# Mutating a nanobody against a Xanthomonas Imm1 family immunity protein

The target was an Imm1 family immunity protein from Xanthomonas, possibly a single domain of it.

Target sequence: MQGNMIKAIEEVRQGAFAKSFDFDVESLDQCLDAVRRMNGGDRTLISFSVDGLSIMVGGGDGQYVVTMESDELIVNVVNSSASGDEFVEITVGGQACEYPDIYVVGLDQVEAALRHRIFNEEGQDVEYEVIPK

Starting nanobody, numbered sequentially rather than by an antibody scheme: QVKLEESGGGLVQAGRSLRLSCAASEHLSNLLAMGWFRQAPGKERESVAVIYISNGARSYADSVKGRFTISRDNAKKTLYLQMNSLKPEDTAVYYCAAKRSLFSEFDSWGQGTQVTVSS

The two are predicted to dock like this:
Amino acid sequence: MQGNMIKAIEEVRQGAFAKSFDFDVESLDQCLDAVRRMNGGDRTLISFSVDGLSIMVGGGDGQYVVTMESDELIVNVVNSSASGDEFVEITVGGQACEYPDIYVVGLDQVEAALRHRIFNEEGQDVEYEVIPK
Amino acid sequence: QVKLEESGGGLVQAGRSLRLSCAASEHLSNLLAMGWFRQAPGKERESVAVIYISNGARSYADSVKGRFTISRDNAKKTLYLQMNSLKPEDTAVYYCAAKRSLFSEFDSWGQGTQVTVSS
Repeated sequence: MQGNMIKAIEEVRQGAFAKSFDFDVESLDQCLDAVRRMNGGDRTLISFSVDGLSIMVGGGDGQYVVTMESDELIVNVVNSSASGDEFVEITVGGQACEYPDIYVVGLDQVEAALRHRIFNEEGQDVEYEVIPK
Repeated sequence: QVKLEESGGGLVQAGRSLRLSCAASEHLSNLLAMGWFRQAPGKERESVAVIYISNGARSYADSVKGRFTISRDNAKKTLYLQMNSLKPEDTAVYYCAAKRSLFSEFDSWGQGTQVTVSS
């Protein structure tokens, strides 16, 4: 496990206003602590950045979307159990959006994706959609 | 900055439809999100519809849900707004906008196209 500093940005809504808070994390557990604060309400958006990789996690309360970006690729975490023909409403950044159900994942899939992509560790299988930029 | 150029506005009778187009100067996959905004006389600019490019997620203002549809054509580098069942209160200048970063404001804007809905 590398001790690289990961920059996190989380959005918190306070009444009519949204504020972003920047902080550093060093471990998977710290990343997951931040993700666990997401509640589908006033905390629905967090990003992690390290070594040219940016990871957005949206939603909360058991339903998440995860998109990763580098200079060359966009990578979506895919829910292989989804039917592929429905939309799920998820609030991200305080905005309710209709997401294709194939991109709506659970916390275990978020953890597995972060473990794999940031920490280069084996874990639960994760499926991805890779889109060249 | 991506260049954005709107077209398709005009004068239309209530109950009719218009389709707005927004041509972008680069591939849409270079952008995080694109959207349509509008500003009526004496009012603040408001979000109408937004699409996130990477996963196709979409949001709509409550006042247009079920009537307006945002879509895109990647090959033509074009964003669309299909506006059905138009109402006089939809009268506004409509702007195409884009952003590249999750936590930034929309920072690339077109010139706007006027939509006027007569009763």

All structures and binding effects here were computed, so experiments might show something different.

## 1. Ala57→Ser

The predicted interaction between the target and the Ala57→Ser mutant suffered. Ala57, in the binder's CDR2 loop, had rested against target Tyr99, whereas the serine mutant could not be placed reliably. A hydroxyl may be costly to bury against an aromatic ring where a plain methyl fits. The starting design remained the parent sequence.

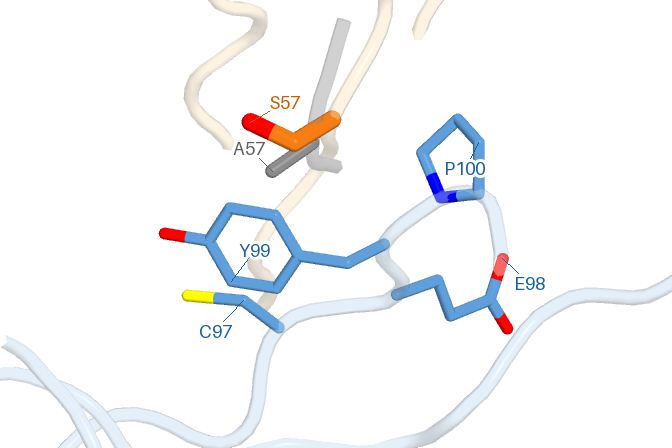
Ala57→Ser, with the old side chain in gray, the new one in orange, and target Cys97, Glu98, Tyr99 and Pro100 in blue. Dashes in these pictures mark polar contacts in a single prediction; some don't hold up in repeat predictions, and the text doesn't count them.

## 2. Ser54→Gly

Once Ser54→Gly was in the sequence, predicted affinity was lower. Ser54 in CDR2 had leaned on target Ile74, and the mutant gave no trustworthy binding arrangement. Glycine removes the side chain and frees the backbone, either of which could have unsettled the loop. Serine stayed.

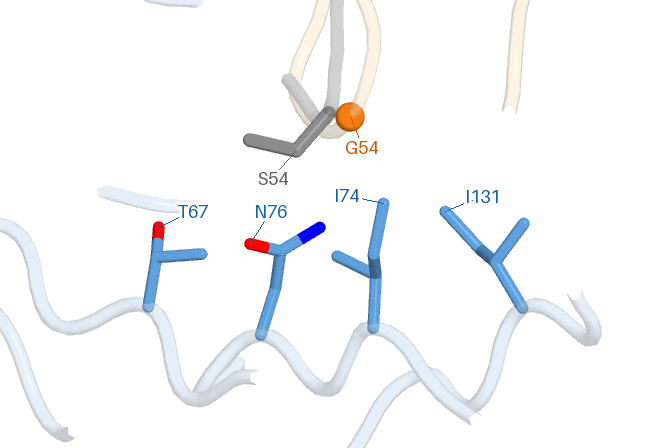
Ser54→Gly beside target Thr67, Ile74, Asn76 and Ile131.

## 3. Asn55→Gln

Mutant Asn55→Gln, modelled against the target, showed a gain in affinity. Asn55 in CDR2 had contacted target Tyr99 and Tyr103. Glutamine kept those contacts, reached target Asn76 and hydrogen-bonded to target Thr67, while binder Tyr52 settled against target Cys97. The extra methylene probably brought the amide within reach of polar partners. This mutant became the parent sequence.

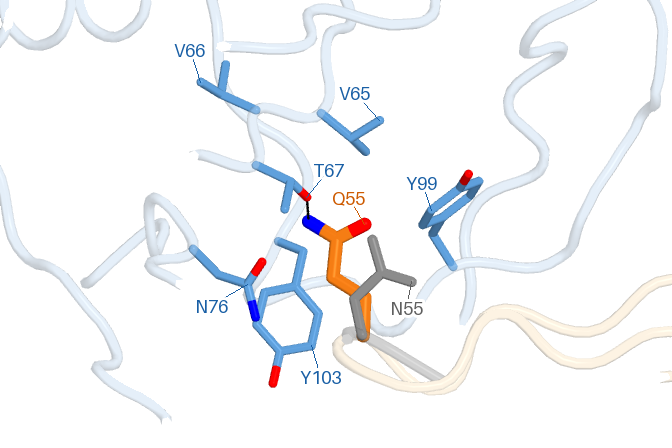
Asn55→Gln among target Val65, Thr67, Asn76, Tyr99 and Tyr103.

## 4. Gln55→Leu

The model said Gln55→Leu weakened the interface. Leucine kept glutamine's neighbours and added target Val65, and binder Arg58 gained a salt bridge to target Glu98. However, the hydrogen bond to target Thr67 disappeared, suggesting that extra nonpolar contact could not replace a polar partner for that hydroxyl. Gln55 was retained.

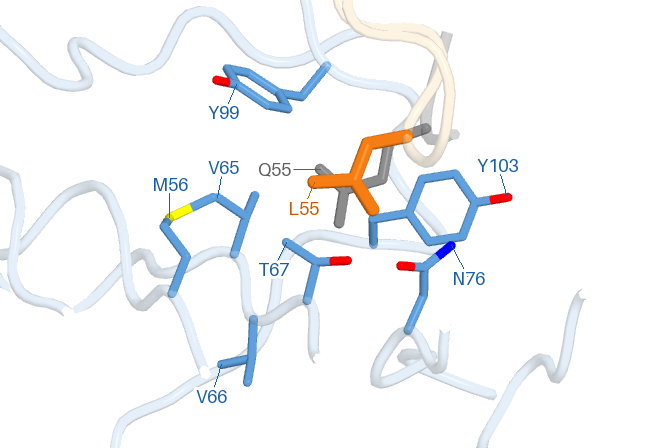
Gln55→Leu with target Met56, Val65, Thr67, Asn76, Tyr99 and Tyr103.

## 5. Gly56→Asp

The computed interaction with the target benefited from Gly56→Asp. Both residues at this CDR2 position only grazed target Glu98 and Pro100, so the contacts did not explain the gain. One possibility is that replacing a flexible glycine steadied the loop. Asp56 joined the parent sequence.

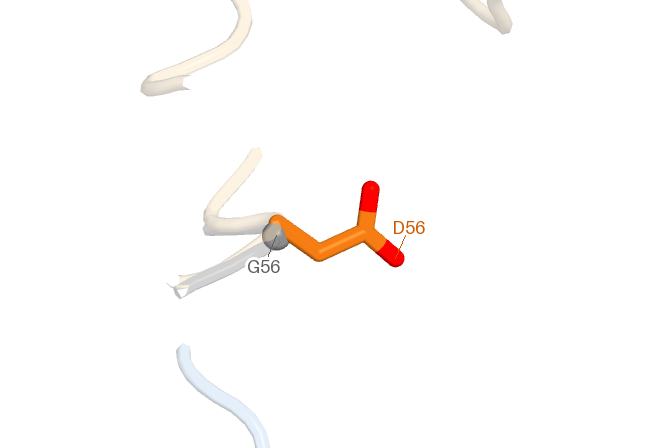
Gly56→Asp, with no target residue close enough to draw.

## 6. Ser54→Pro

With Ser54→Pro in place, expected affinity was lower. In this parent sequence, Ser54 only skimmed the target, including Ile74 and Asn76. Proline sat against Ile74 and made a backbone hydrogen bond to Asn76, which also bonded to binder Gln55. These added contacts did not account for the loss, though the ring may have strained the loop. Serine was kept.

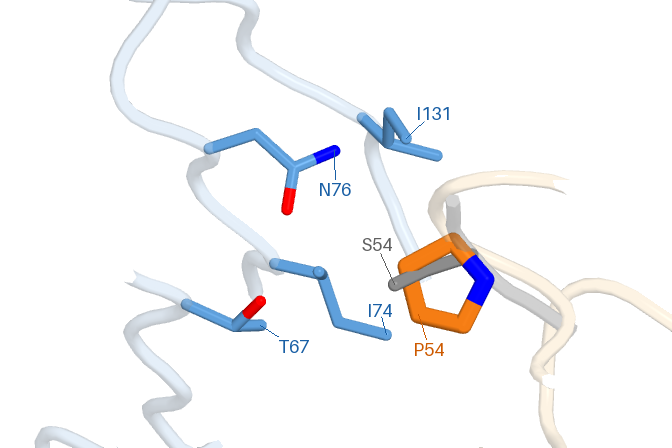
Ser54→Pro near target Thr67, Ile74, Asn76 and Ile131.

## 7. Tyr52→Met

Assessed against the target, Tyr52→Met gave a predicted gain in affinity. Tyr52 in CDR2 had lain against target Cys97, while methionine only brushed Cys97 and Tyr99. Elsewhere, binder Leu102 picked up target Val92, and binder Ser59 lost its packing against target Gln95. A slimmer, more flexible side chain may have let the CDR3 loop seat better. Met52 was carried forward.

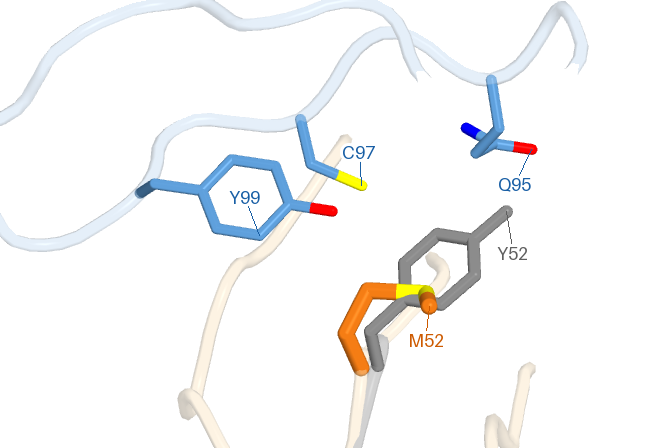
Tyr52→Met alongside target Gln95, Cys97 and Tyr99.

## 8. Val50→Thr

According to the model, Val50→Thr weakened the interface. Val50 in CDR2 had pressed against target Gln95, and threonine hardly engaged it. Since the two side chains have similar shapes, exchanging a methyl for a hydroxyl was the likely cost. The parent sequence kept valine.

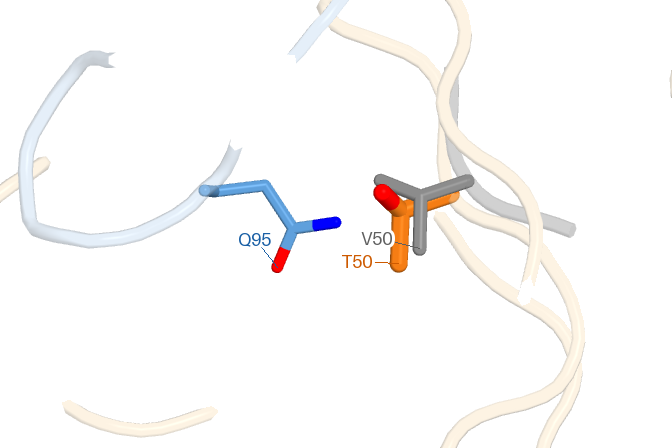
Val50→Thr next to target Gln95.

## 9. Phe103→Ser

The modelled interaction between the target and the Phe103→Ser mutant suffered badly. Binder Phe103, in CDR3, had covered the target strand residues Ile9, Leu45, Ile46 and Ser47. Serine made no lasting contact, and neighbouring Leu102 lost target Val92. Removing the ring probably took away an anchor on this largely hydrophobic surface. The mutation was dropped.

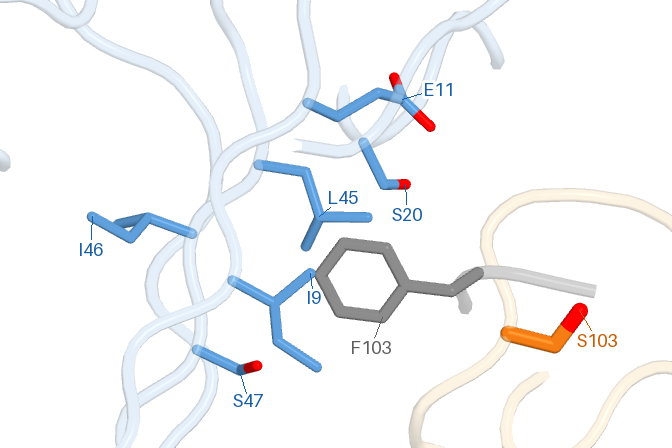
Phe103→Ser facing target Ile9, Glu11, Ser20, Leu45, Ile46 and Ser47.

## 10. Asp56→Leu

Once Asp56→Leu was introduced, predicted affinity was about the same. Leucine, like aspartate, stayed at the fringe of target Glu98 and Pro100. Binder Leu32 gained contact with target Met56 and binder Met52 with target Tyr99, while binder Leu102 lost target Val92. The tie suggested that the earlier gain at position 56 owed more to replacing glycine than to adding charge. Asp56 stayed.

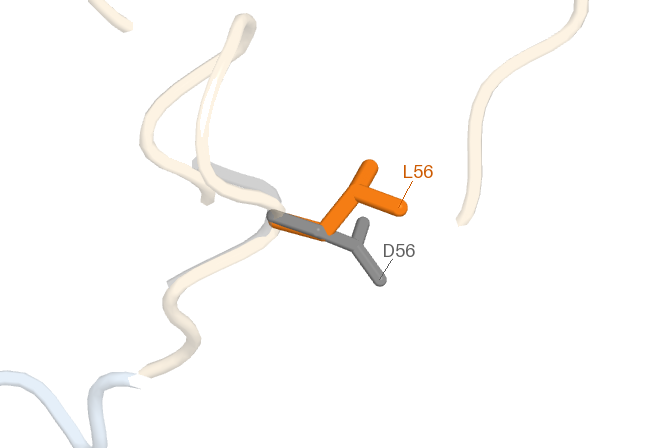
Asp56→Leu, with no target residue near enough to appear.

## 11. Leu102→Ile

Mutant Leu102→Ile showed essentially no change in computed affinity. Both isomers at this CDR3 position contacted target Leu45, Met56 and Val92. That greasy patch apparently accepted either branching pattern in an aliphatic side chain of this size. Leucine remained in the parent sequence.

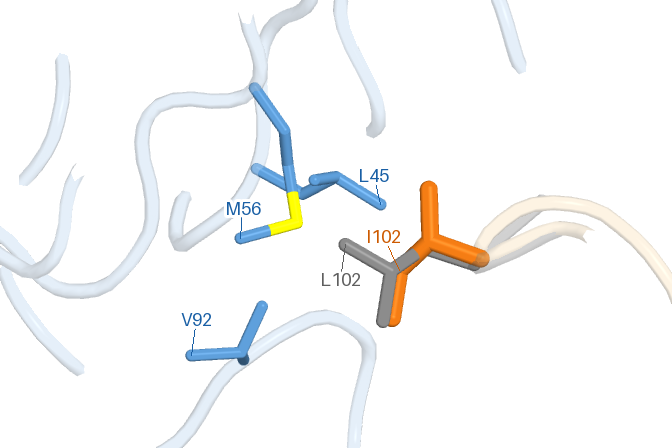
Leu102→Ile against target Leu45, Met56 and Val92.

## 12. Phe103→Leu

The model indicated that Phe103→Leu weakened the interface. Leucine held on to target Ile9 and Leu45 but gave up Ile46 and Ser47. The penalty was milder than with serine, suggesting that hydrophobicity did part of the job and the broad, flat ring did the rest. Phenylalanine was retained.

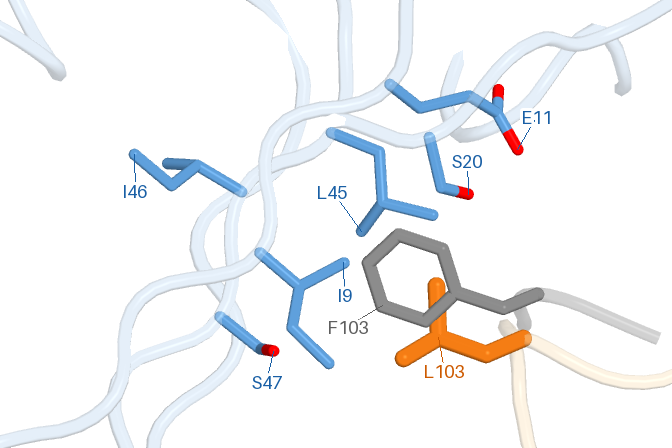
Phe103→Leu beside target Ile9, Glu11, Ser20, Leu45, Ile46 and Ser47.

## 13. Asn30→Ser

The predicted interaction was largely unaffected by Asn30→Ser. Asn30 in CDR1 had made only glancing contact with Lys133 at the end of the target chain, and serine had no consistent partner. There was probably little to lose at so peripheral a site. The parent sequence was left alone.

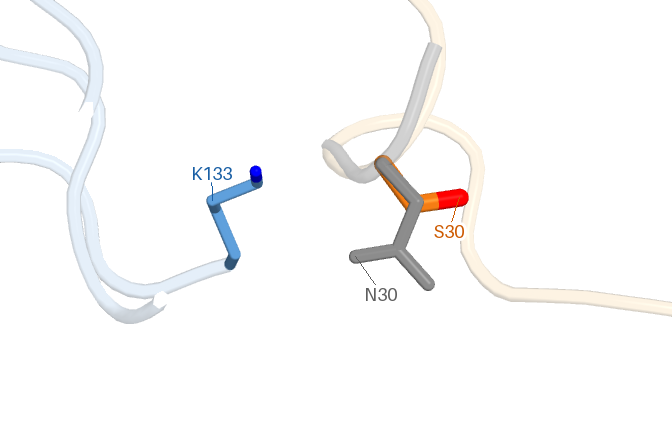
Asn30→Ser near target Lys133.

## 14. Ala57→Pro

With Ala57→Pro in the sequence, expected affinity was much lower. Alanine had contacted target Tyr99, but no dependable complex emerged for proline. Its ring restricts the backbone, which might have disrupted the adjacent main-chain hydrogen bond between binder Arg58 and target Glu98. Alanine stayed.

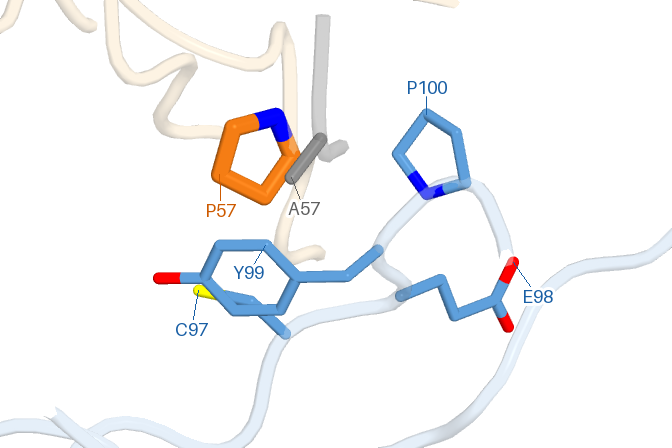
Ala57→Pro with target Cys97, Glu98, Tyr99 and Pro100.

## 15. Gln55→His

Modelled against the target, Gln55→His brought no real change in affinity. Histidine preserved the hydrogen bond to target Thr67 and the contacts with target Tyr99 and Tyr103. It also met target Val65 and hydrogen-bonded to Asn76. Its ring nitrogens plausibly offered reach and polarity much like glutamine's amide. The parent sequence kept Gln55.

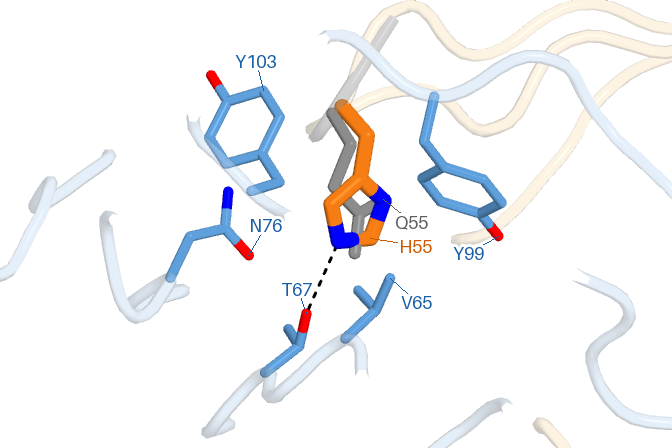
Gln55→His among target Val65, Thr67, Asn76, Tyr99 and Tyr103.

## 16. Leu32→Val

The model said Leu32→Val strengthened the interface. Neither residue at this CDR1 position touched the target consistently, although binder Gln55 gained contact with target Val65. The effect was presumably indirect, perhaps through the smaller side chain changing how the binding loops sat together. Val32 entered the parent sequence.

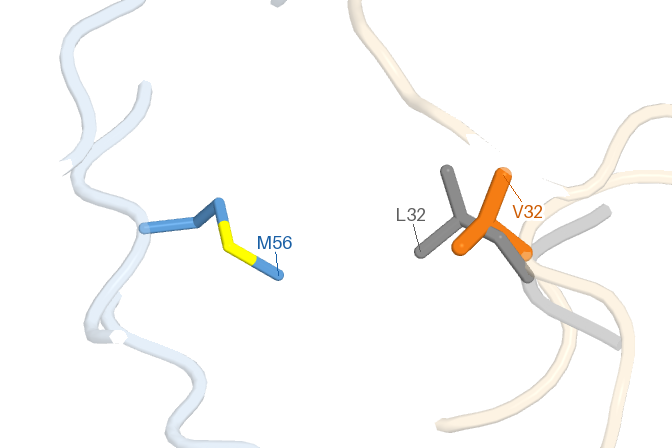
Leu32→Val near target Met56.

## 17. Gln55→Asn

The computed interaction suffered heavily with the reversion Gln55→Asn. Glutamine had been hydrogen-bonding to target Thr67 and Asn76 while nestling against Val65, Tyr99 and Tyr103. Asparagine kept only target Tyr103, and the nanobody shifted on the target.

Binder Val50 and Met52 came away from target Gln95 and Cys97, respectively, and binder Ser59 lost its hydrogen bond to the backbone of target Ala96. New contacts from binder Ser54 to target Ile74, and from binder Ser59 and the Tyr60 backbone to target Gln95, did not compensate. The longer side chain seemed to help hold much of CDR2 in position, and Gln55 was kept.

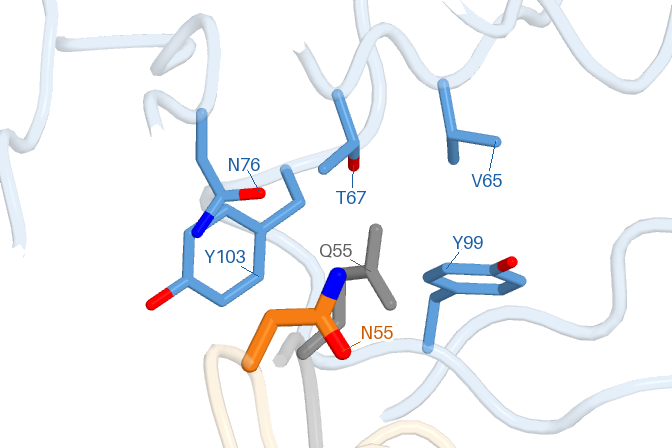
Gln55→Asn with target Val65, Thr67, Asn76, Tyr99 and Tyr103.

## The final design and what the predictions favored

The best design was mutant 16, which combined Leu32→Val, Tyr52→Met, Asn55→Gln and Gly56→Asp. It was predicted to bind far better than the starting nanobody, and its interface was modelled with confidence.

Final sequence: QVKLEESGGGLVQAGRSLRLSCAASEHLSNLVAMGWFRQAPGKERESVAVIMISQDARSYADSVKGRFTISRDNAKKTLYLQMNSLKPEDTAVYYCAAKRSLFSEFDSWGQGTQVTVSS

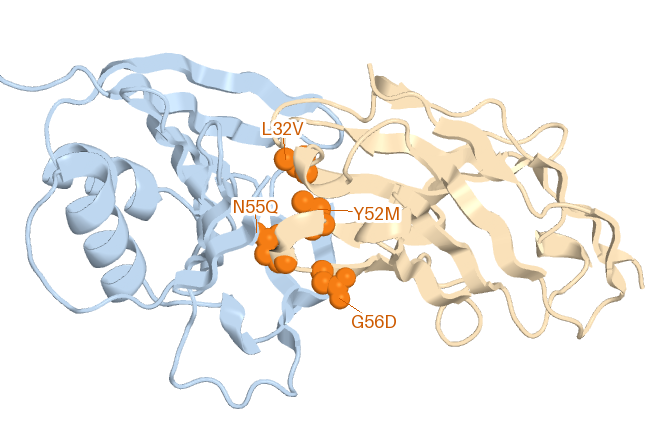
The whole final complex, with the target in pale blue, the binder in pale orange and the side chains that differ from the start as orange spheres.

In CDR3, the predictions favored hydrophobic side chains laid across the target's strands. Binder position 103 did best with phenylalanine, which in the final design covered target Ile9, Glu11, Leu45, Ile46 and Ser47. Position 102 accepted leucine or isoleucine against target Leu45, Met56 and Val92.

In CDR2, they favored glutamine or histidine at position 55, long and polar enough to hydrogen-bond to target Thr67 and Asn76 while lying against the nearby tyrosines. Along the target strand from Gln95 to Tyr99, they preferred nonpolar binder residues: valine at 50, methionine at 52 and a small alanine at 57. Binder Ser59 and the Arg58 backbone supplied hydrogen bonds to that strand, though neither residue was mutated. Away from the main contacts, valine beat leucine at 32, and position 56 did about as well with leucine as with the aspartate that had improved on glycine.

The substitutions to avoid, by these predictions, were serine or leucine at binder position 103, asparagine or leucine at 55, serine or proline at 57, glycine or proline at 54, and threonine at 50. Extra contact alone was a poor guide, since Leu55 and Pro54 both added contacts and still lowered predicted affinity.